# Side-chain swaps in a nanobody against a winged helix-turn-helix protein

The target is a winged helix-turn-helix domain-containing protein from Nocardioides, possibly just one domain of it.

Target sequence: MLAVQDVRLDPETGQVWRGDDEIRLARKELQLLRALMARPGDIVTRGELMSEVWQTSFYTSSKTIDVHLGWLRRKLGDDPRNPTLITTHRGRGLRFETHAAGRGA

Starting nanobody (VHH): EVQLQASGGGLVQAGGSLRLSCAASRSLSDFIAMGWYRQAPGKQRELVASIMSDGYTFYPDSVKGRFAISRDNAENTVYLQMNSLKPEDTAVYYCNTLDSSGKRFWGQGTQVTVSS

Folding the sequences together gives this model.
């Protein structure tokens, strides 16, 4: 079981929860979430995500990541204007945050 | 607060093995993840192994199949078994834990040197 903040993911069943609510994800959304939650608090590069989720090394295809991130955020209730779960680090990659915004102090 | 004591580094010939240990001052059940990072001179620190609280493990391709992370909850210790070592594995290795509030704790480094 991957568990970070109030998100849980069972790698065996593919089940995902946000708090008490089970969230249904498409296959690529699940694979994207799993890749990020396996390295909580670390930036995962767009190249790593393309290789691991879409089995390709093309950087220019990272728009696919952004589309799936948008769908994933909506399903998880993660506001893209002020995300508390998955943050975008321009030029670097994506990070699943280990705590809600403003942590580290 | 958390204190982490890393040990087990040393000099080894290419192809050899080492086992690193990281003793924590608190129960490992207090952490959502534990991991090993390494840093070679002039390079950025990089993750080489992690283990989640339920036992799920992750390895980057550079070490997959050669390194194995494990833990002993009774001894509050995290291990890194390093097999088939290569000169490019030479680095200072650091253990790290992550708690549920998102705070990371770092151990002091232990030097691993792999001679050709």
């Amino acid at each position: 079981m991957l568990a970070v903040q109030d998100v849980r993911l069972d790698p065996e069943t593919g089940q995902v929860w946000r708090g008490d609510d089970e969230i249904r994800l498409a296959r690529k959304e699940l694979q994207l979430l799993r890749a990020l939650m396996a390295r909580p608090g670390d930036i995962v590069t767009r190249g790593e995500l393309m290789s691991e989720v879409w089995q390709t090394s093309f950087y220019t295809s990272s728009k696919t990541i952004d589309v799936h991130l948008g769908w994933l955020r909506r399903k998880l209730g993660d506001d893209p204007r002020n995300p508390t779960l998955i943050t975008t680090h321009r030029g670097r990659g994506l990070r699943f945050e280990t705590h809600a915004a403003g942590r580290g102090a | 607060e958390v204190q982490l004591q890393a040990s087990g580094g040393g000099l080894v010939q290419a192809g050899g093995s080492l086992r690193l240990s990281c003793a924590a001052s608190r129960s490992l059940s207090d952490f959502i993840a534990m991991g090993w990072y390494r840093q070679a001179p002039g390079k950025q620190r990089e993750l080489v192994a992690s283990i989640m609280s339920d036992g799920y493990t992750f390895y980057p391709d550079s070490v997959k199949g050669r390194f194995a992370i494990s833990r002993d909850n009774a001894e509050n210790t995290v291990y890194l078994q390093m097999n088939s070592l290569k000169p490019e594995d030479t680095a200072v290795y650091y253990c790290n834990t992550l708690d549920s509030s998102g705070k990371r704790f770092w151990g002091q480094g232990t030097q691993v040197t792999v001679s050709s």

Numbering is sequential along each chain, with no antibody scheme. The target's site combines its N-terminus (Met1 to Val4), Pro11, a helix end and the following loop (Met37 to Asp42), and Thr98 and His99.

All structures and changes in binding here are predicted, not measured. Each design swaps binder residues in the reference, the best design so far, which is initially the starting nanobody.

## 1. D54S/G102F

There is reason to expect that D54S/G102F makes binding much weaker. In the reference, CDR2 Asp54 hydrogen-bonds to the backbone of target Met1, and the backbone of CDR3 Gly102 to target Thr98. The variant cannot be placed reliably, and either swap could be responsible.

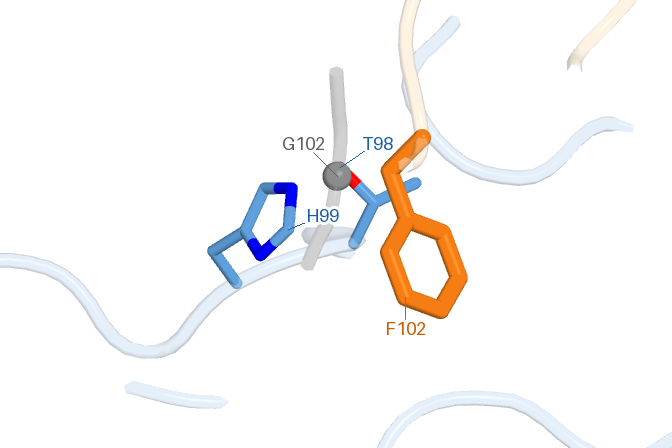
G102F near target Thr98 and His99, with the old side chain gray, the new one orange and target residues blue. Dashes in these pictures mark polar contacts in a single prediction; the text counts only contacts that most of the models share.

## 2. F58M/R104W

Given F58M/R104W, the variant is expected to bind far less well than the reference. CDR2 Phe58 lies against target Arg39, and CDR3 Arg104 hydrogen-bonds to the backbone of target Pro40. Tryptophan may not reproduce that bond, but the uncertain model leaves the cause open.

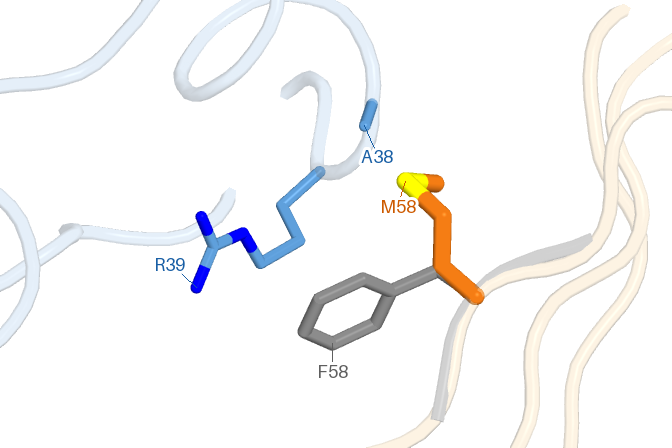
F58M, overlaid on the reference pose, with target Ala38 and Arg39.

## 3. I32M/F58Y

The I32M/F58Y variant is predicted to bind about as strongly as the reference, which stays. CDR1 position 32 only grazes the target with either residue. Tyr58 keeps the contact with target Arg39, adds Ala38 and hydrogen-bonds to target Glu52. Meanwhile binder Gly102 loses its bond to target Thr98, perhaps cancelling the gain.

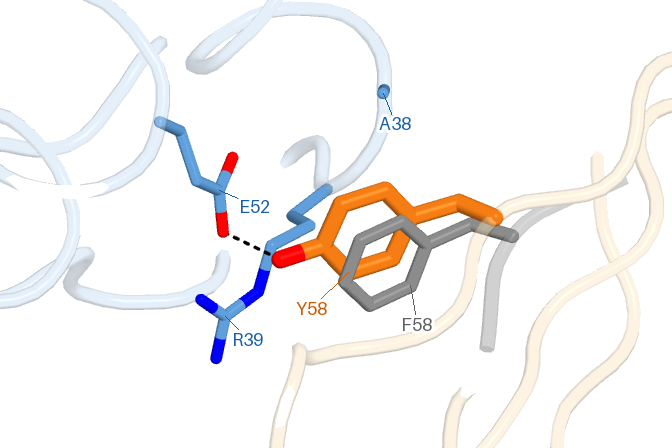
F58Y with target Ala38, Arg39 and Glu52.

## 4. M52I/G102L

M52I/G102L vs. the reference: predicted to be much weaker, with no dependable binding geometry. CDR2 Met52 rests on target Leu2 and Pro40. Branched isoleucine may fit there poorly, or leucine may disturb the CDR3 backbone at 102.

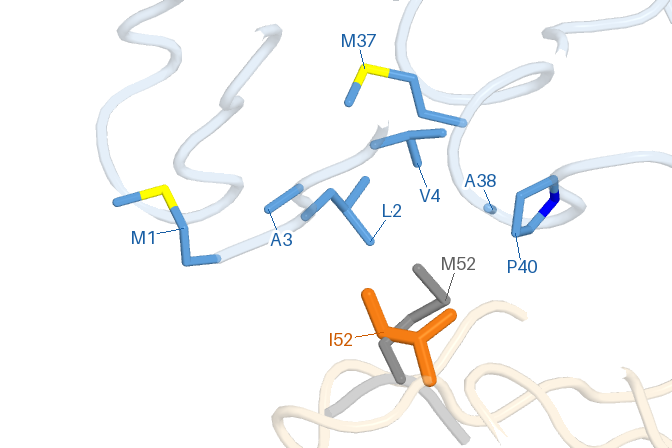
M52I with target Met1 to Val4, Met37, Ala38 and Pro40.

## 5. R104N

R104N is expected to weaken binding greatly, and the complex becomes uncertain. This lone swap shows that binder Arg104 matters. Asparagine can donate hydrogen bonds, but it is uncharged and probably too short to reach the backbone of target Pro40.

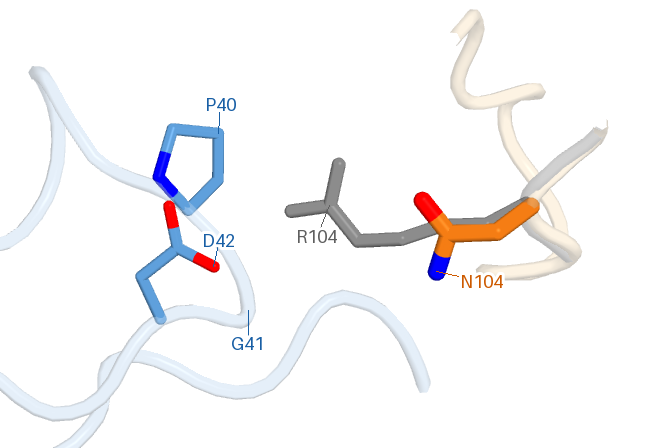
R104N, overlaid on the reference pose, with target Pro40, Gly41 and Asp42.

## 6. S101N/G102L

With S101N/G102L, binding is expected to fall far short of the reference. CDR3 Ser101 only brushes target Thr98 and His99, whereas Gly102 makes a backbone bond. That casts suspicion on the glycine swap, though no trustworthy model confirms it.

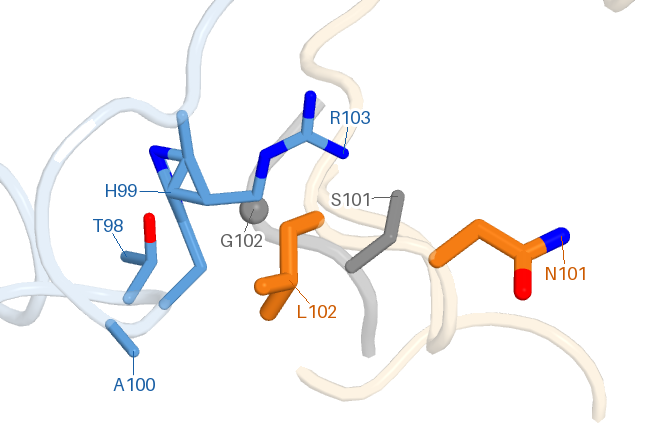
S101N/G102L, overlaid on the reference pose, with target Thr98, His99, Ala100 and Arg103.

## 7. Y56H/G102R

The Y56H/G102R variant is predicted to bind much less strongly and finds no convincing placement. CDR2 Tyr56 covers target Leu2 and Pro11, a nonpolar patch that the smaller, more polar histidine may suit less well. The simultaneous loss of binder Gly102 prevents a separate verdict.

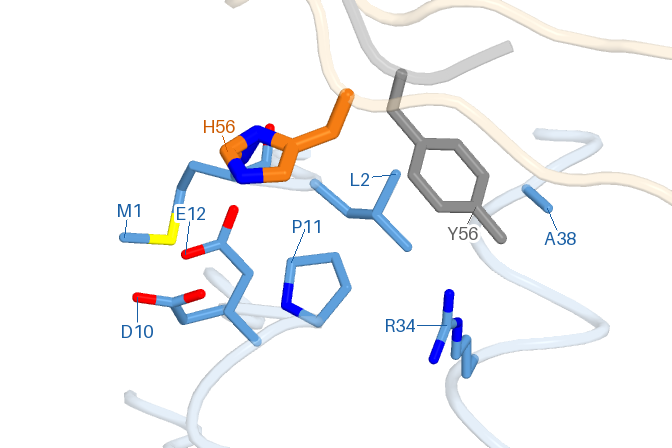
Y56H with target Met1, Leu2, Asp10, Pro11, Glu12, Arg34 and Ala38.

## 8. F58I/S101R

F58I/S101R vs. the reference: modelled as far weaker, with an unresolved interface. Isoleucine removes the ring beside target Arg39, while arginine brings bulk and positive charge near target His99. Their effects cannot be separated.

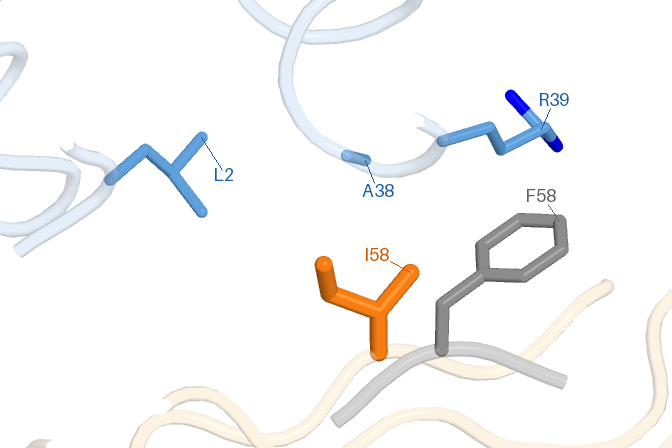
F58I with target Leu2, Ala38 and Arg39.

## 9. L98I/S101L

There is reason to expect that L98I/S101L makes binding stronger, and this design becomes the reference. CDR3 Ile98 meets target Pro40 and Thr98 just as leucine did, and Leu101 remains as peripheral as serine. The contacts do not explain the gain.

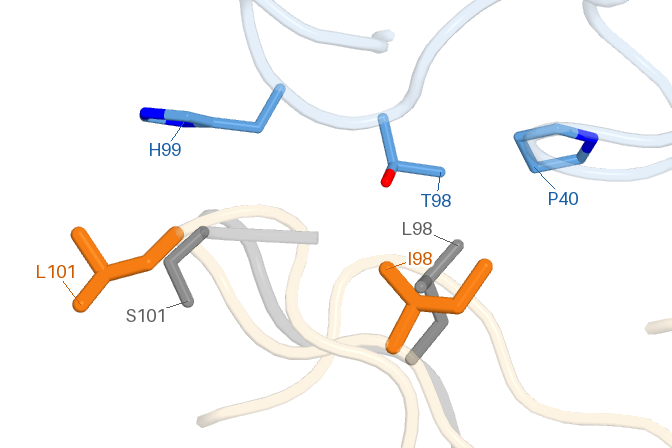
L98I/S101L with target Pro40, Thr98 and His99.

## 10. A33F/F58I

Given A33F/F58I, the variant is expected to surpass the reference in binding, and both swaps carry forward. CDR1 Ala33 hardly reached target Pro40, whereas Phe33 sits against it, a familiar pairing of aromatic and proline rings. Ile58 keeps target Ala38 but gives up Arg39.

Elsewhere, binder Tyr56 gains a hydrogen bond to target Arg34, binder Ser50 loses one to the backbone of target Ala38, and binder Met52 leaves target Pro40. Neither swap earns the credit alone, but F58I, also present in design 8, is evidently tolerated in this setting.

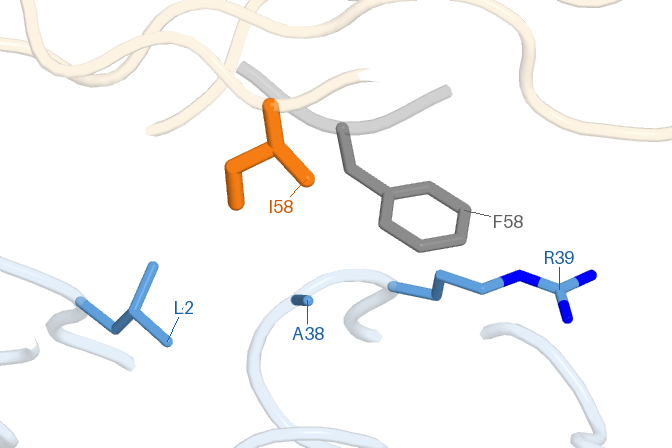
F58I beside target Leu2, Ala38 and Arg39.

## 11. M52W

The M52W variant is predicted to bind more strongly, and it becomes the reference. Binder Met52 was touching only target Leu2. Tryptophan spreads across target Leu2, Ala3, Val4, Met37, Ala38 and Pro40, and binder Ile58 now reaches Leu2 as well. The broad indole ring plausibly buries nonpolar surface that methionine left uncovered.

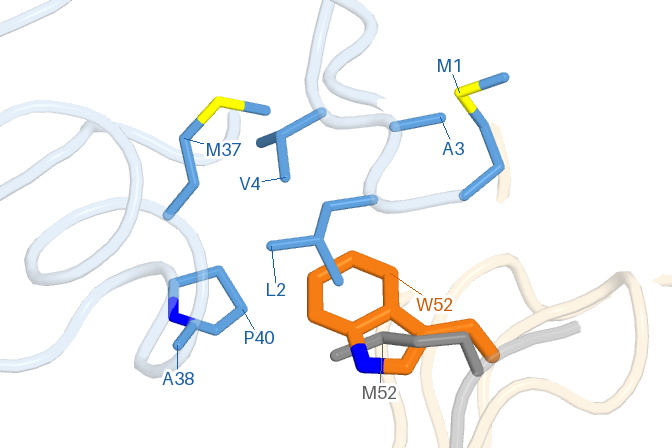
M52W with target Met1 to Val4, Met37, Ala38 and Pro40.

## 12. Y56W/G102T

Y56W/G102T vs. the reference: predicted to be much weaker, with no reliable model of the complex. Tryptophan may be too large for tyrosine's place over target Leu2 and Pro11, or threonine may strain the backbone that bonds to target Thr98.

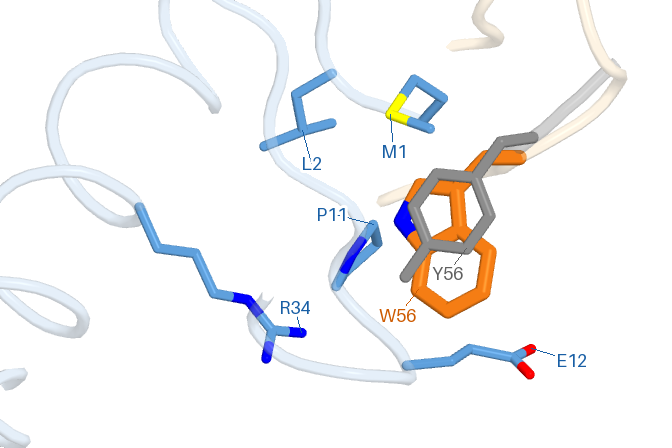
Y56W with target Met1, Leu2, Pro11, Glu12 and Arg34.

## 13. K103Y

K103Y is expected to make binding neither stronger nor weaker, so it is not kept. CDR3 Lys103 has no persistent contact, while tyrosine leans on target His99. A contact at the rim may bury too little to matter.

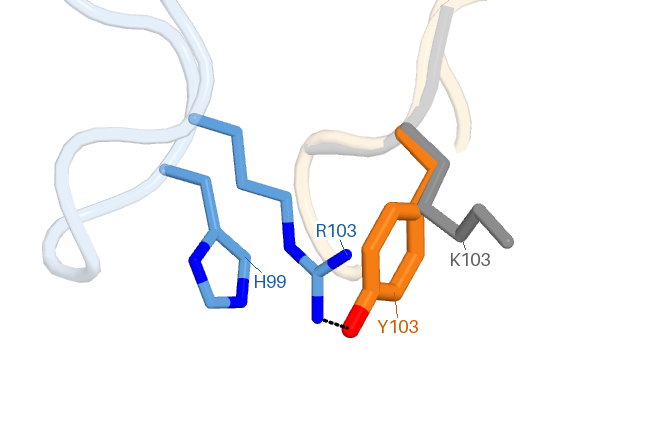
K103Y with target His99 and Arg103.

## 14. I98L

With I98L, binding is expected to drop far below the reference, and the placement becomes doubtful. Binder Ile98 sits against target Pro40 and Thr98. Leucine made those same contacts in the starting nanobody, so the intervening swaps may have made isoleucine's shape more important.

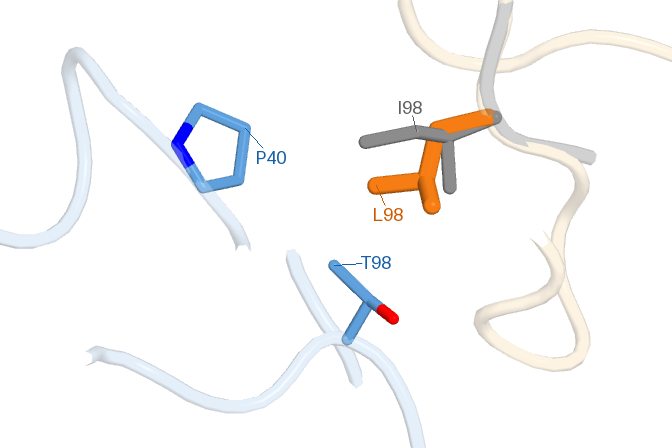
I98L, overlaid on the reference pose, with target Pro40 and Thr98.

## 15. W52N/R104E

The W52N/R104E variant is predicted to bind far less strongly and yields no credible complex. Small, polar asparagine is a poor substitute for binder Trp52's nonpolar cover. In this reference, binder Arg104 also forms a salt bridge with target Asp42, which glutamate would repel. Either change might suffice.

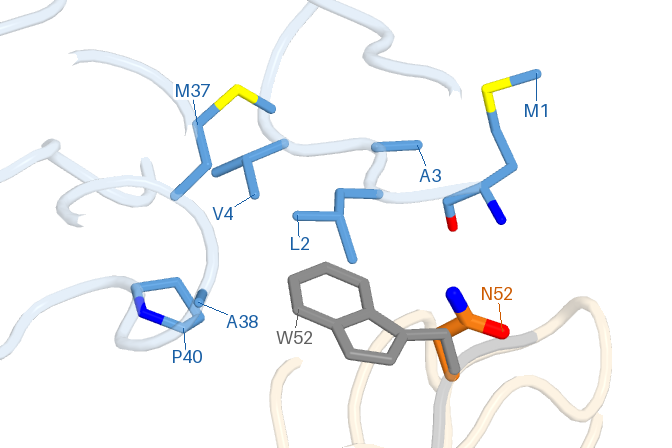
W52N, overlaid on the reference pose, with target Met1 to Val4, Met37, Ala38 and Pro40.

## 16. G102Q

G102Q vs. the reference: computed to be much weaker, with its position on the target unclear. Here the glycine swap stands alone. The bond to target Thr98 comes from the backbone, so a side chain may crowd the target or disfavor a conformation that glycine adopts easily. Either would fit every replacement tried here.

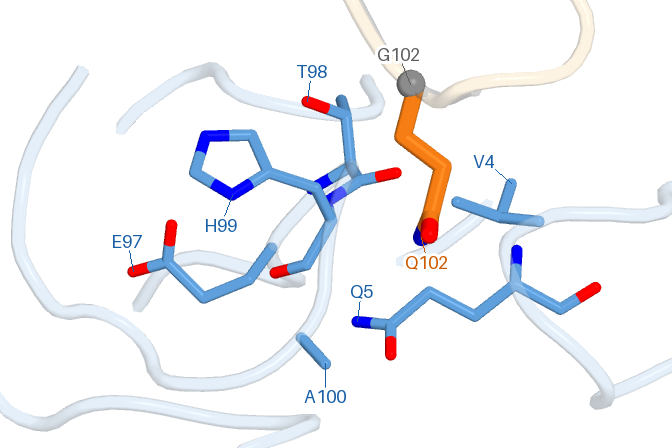
G102Q, overlaid on the reference pose, with target Val4, Gln5 and Glu97 to Ala100.

## 17. F33L/D54T

There is reason to expect that F33L/D54T makes binding much weaker. Leucine removes the aromatic face from target Pro40, and threonine removes the carboxylate beside target Met1. The model is too uncertain to show which loss matters.

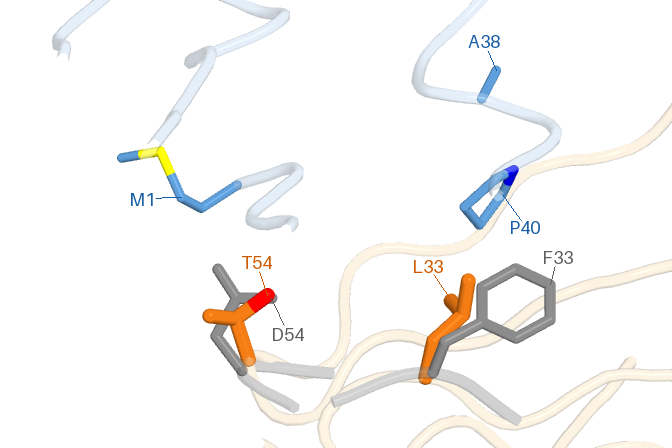
F33L/D54T, overlaid on the reference pose, with target Met1, Ala38 and Pro40.

## 18. Y56W/R104M

Given Y56W/R104M, the variant is expected to fall far short of the reference in binding, and no clear arrangement emerges. Methionine is long but cannot replace arginine's bonds to target Pro40 and Asp42. That could account for the result, leaving binder Trp56's own effect unknown.

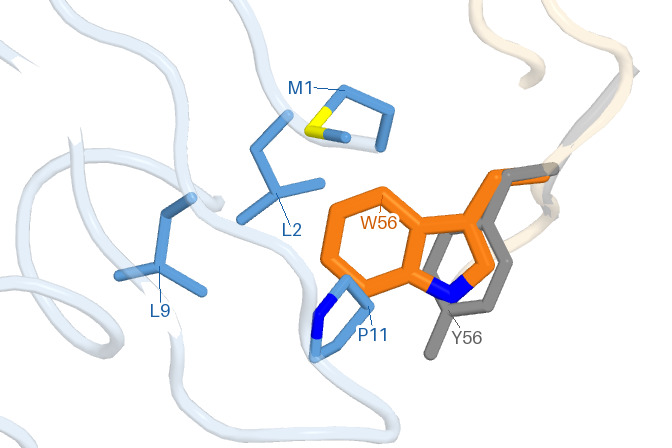
Y56W, overlaid on the reference pose, with target Met1, Leu2, Leu9 and Pro11.

## What the target wants from a binder

The best design overall is design 11, carrying A33F/M52W/F58I/L98I/S101L. It is predicted to bind far better than the start, with a confidently modelled interface.

Final sequence: EVQLQASGGGLVQAGGSLRLSCAASRSLSDFIFMGWYRQAPGKQRELVASIWSDGYTIYPDSVKGRFAISRDNAENTVYLQMNSLKPEDTAVYYCNTIDSLGKRFWGQGTQVTVSS

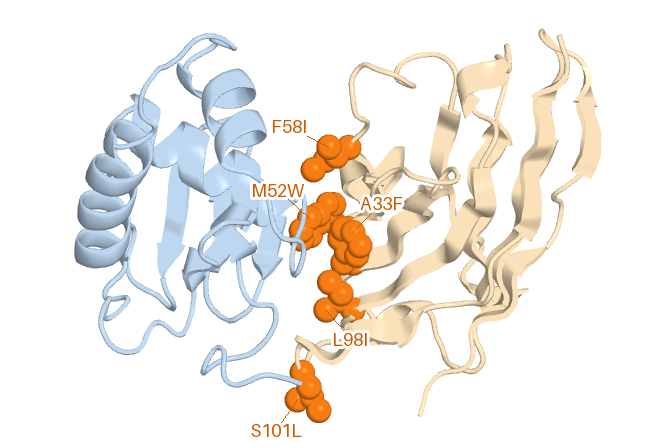
The final complex, with the target pale blue, the binder pale orange and side chains that differ from the start as orange spheres.

The predictions favor nonpolar cover around target Leu2 and Pro40. Binder Trp52 spans both, and binder Ile98 meets target Pro40 and Thr98; single swaps support each choice. Binder Phe33, against target Pro40, and Ile58, against target Leu2 and Ala38, are supported as a pair.

They also favor keeping binder Gly102 for its backbone bond to target Thr98, and the long, positive Arg104 for target Pro40 and Asp42. Binder Asp54 at target Met1 and Tyr56 over target Leu2 and Pro11 look worth retaining, though neither was swapped alone. In the framework, Tyr37 hydrogen-bonds to target Asp42 and Leu47 lies against target Arg39; both are untested.

The changes to avoid, on these predictions, are adding a side chain at binder position 102, replacing Arg104, and restoring leucine at 98 in the final design. Extra contacts at the rim, as with binder Tyr103, need not improve predicted binding.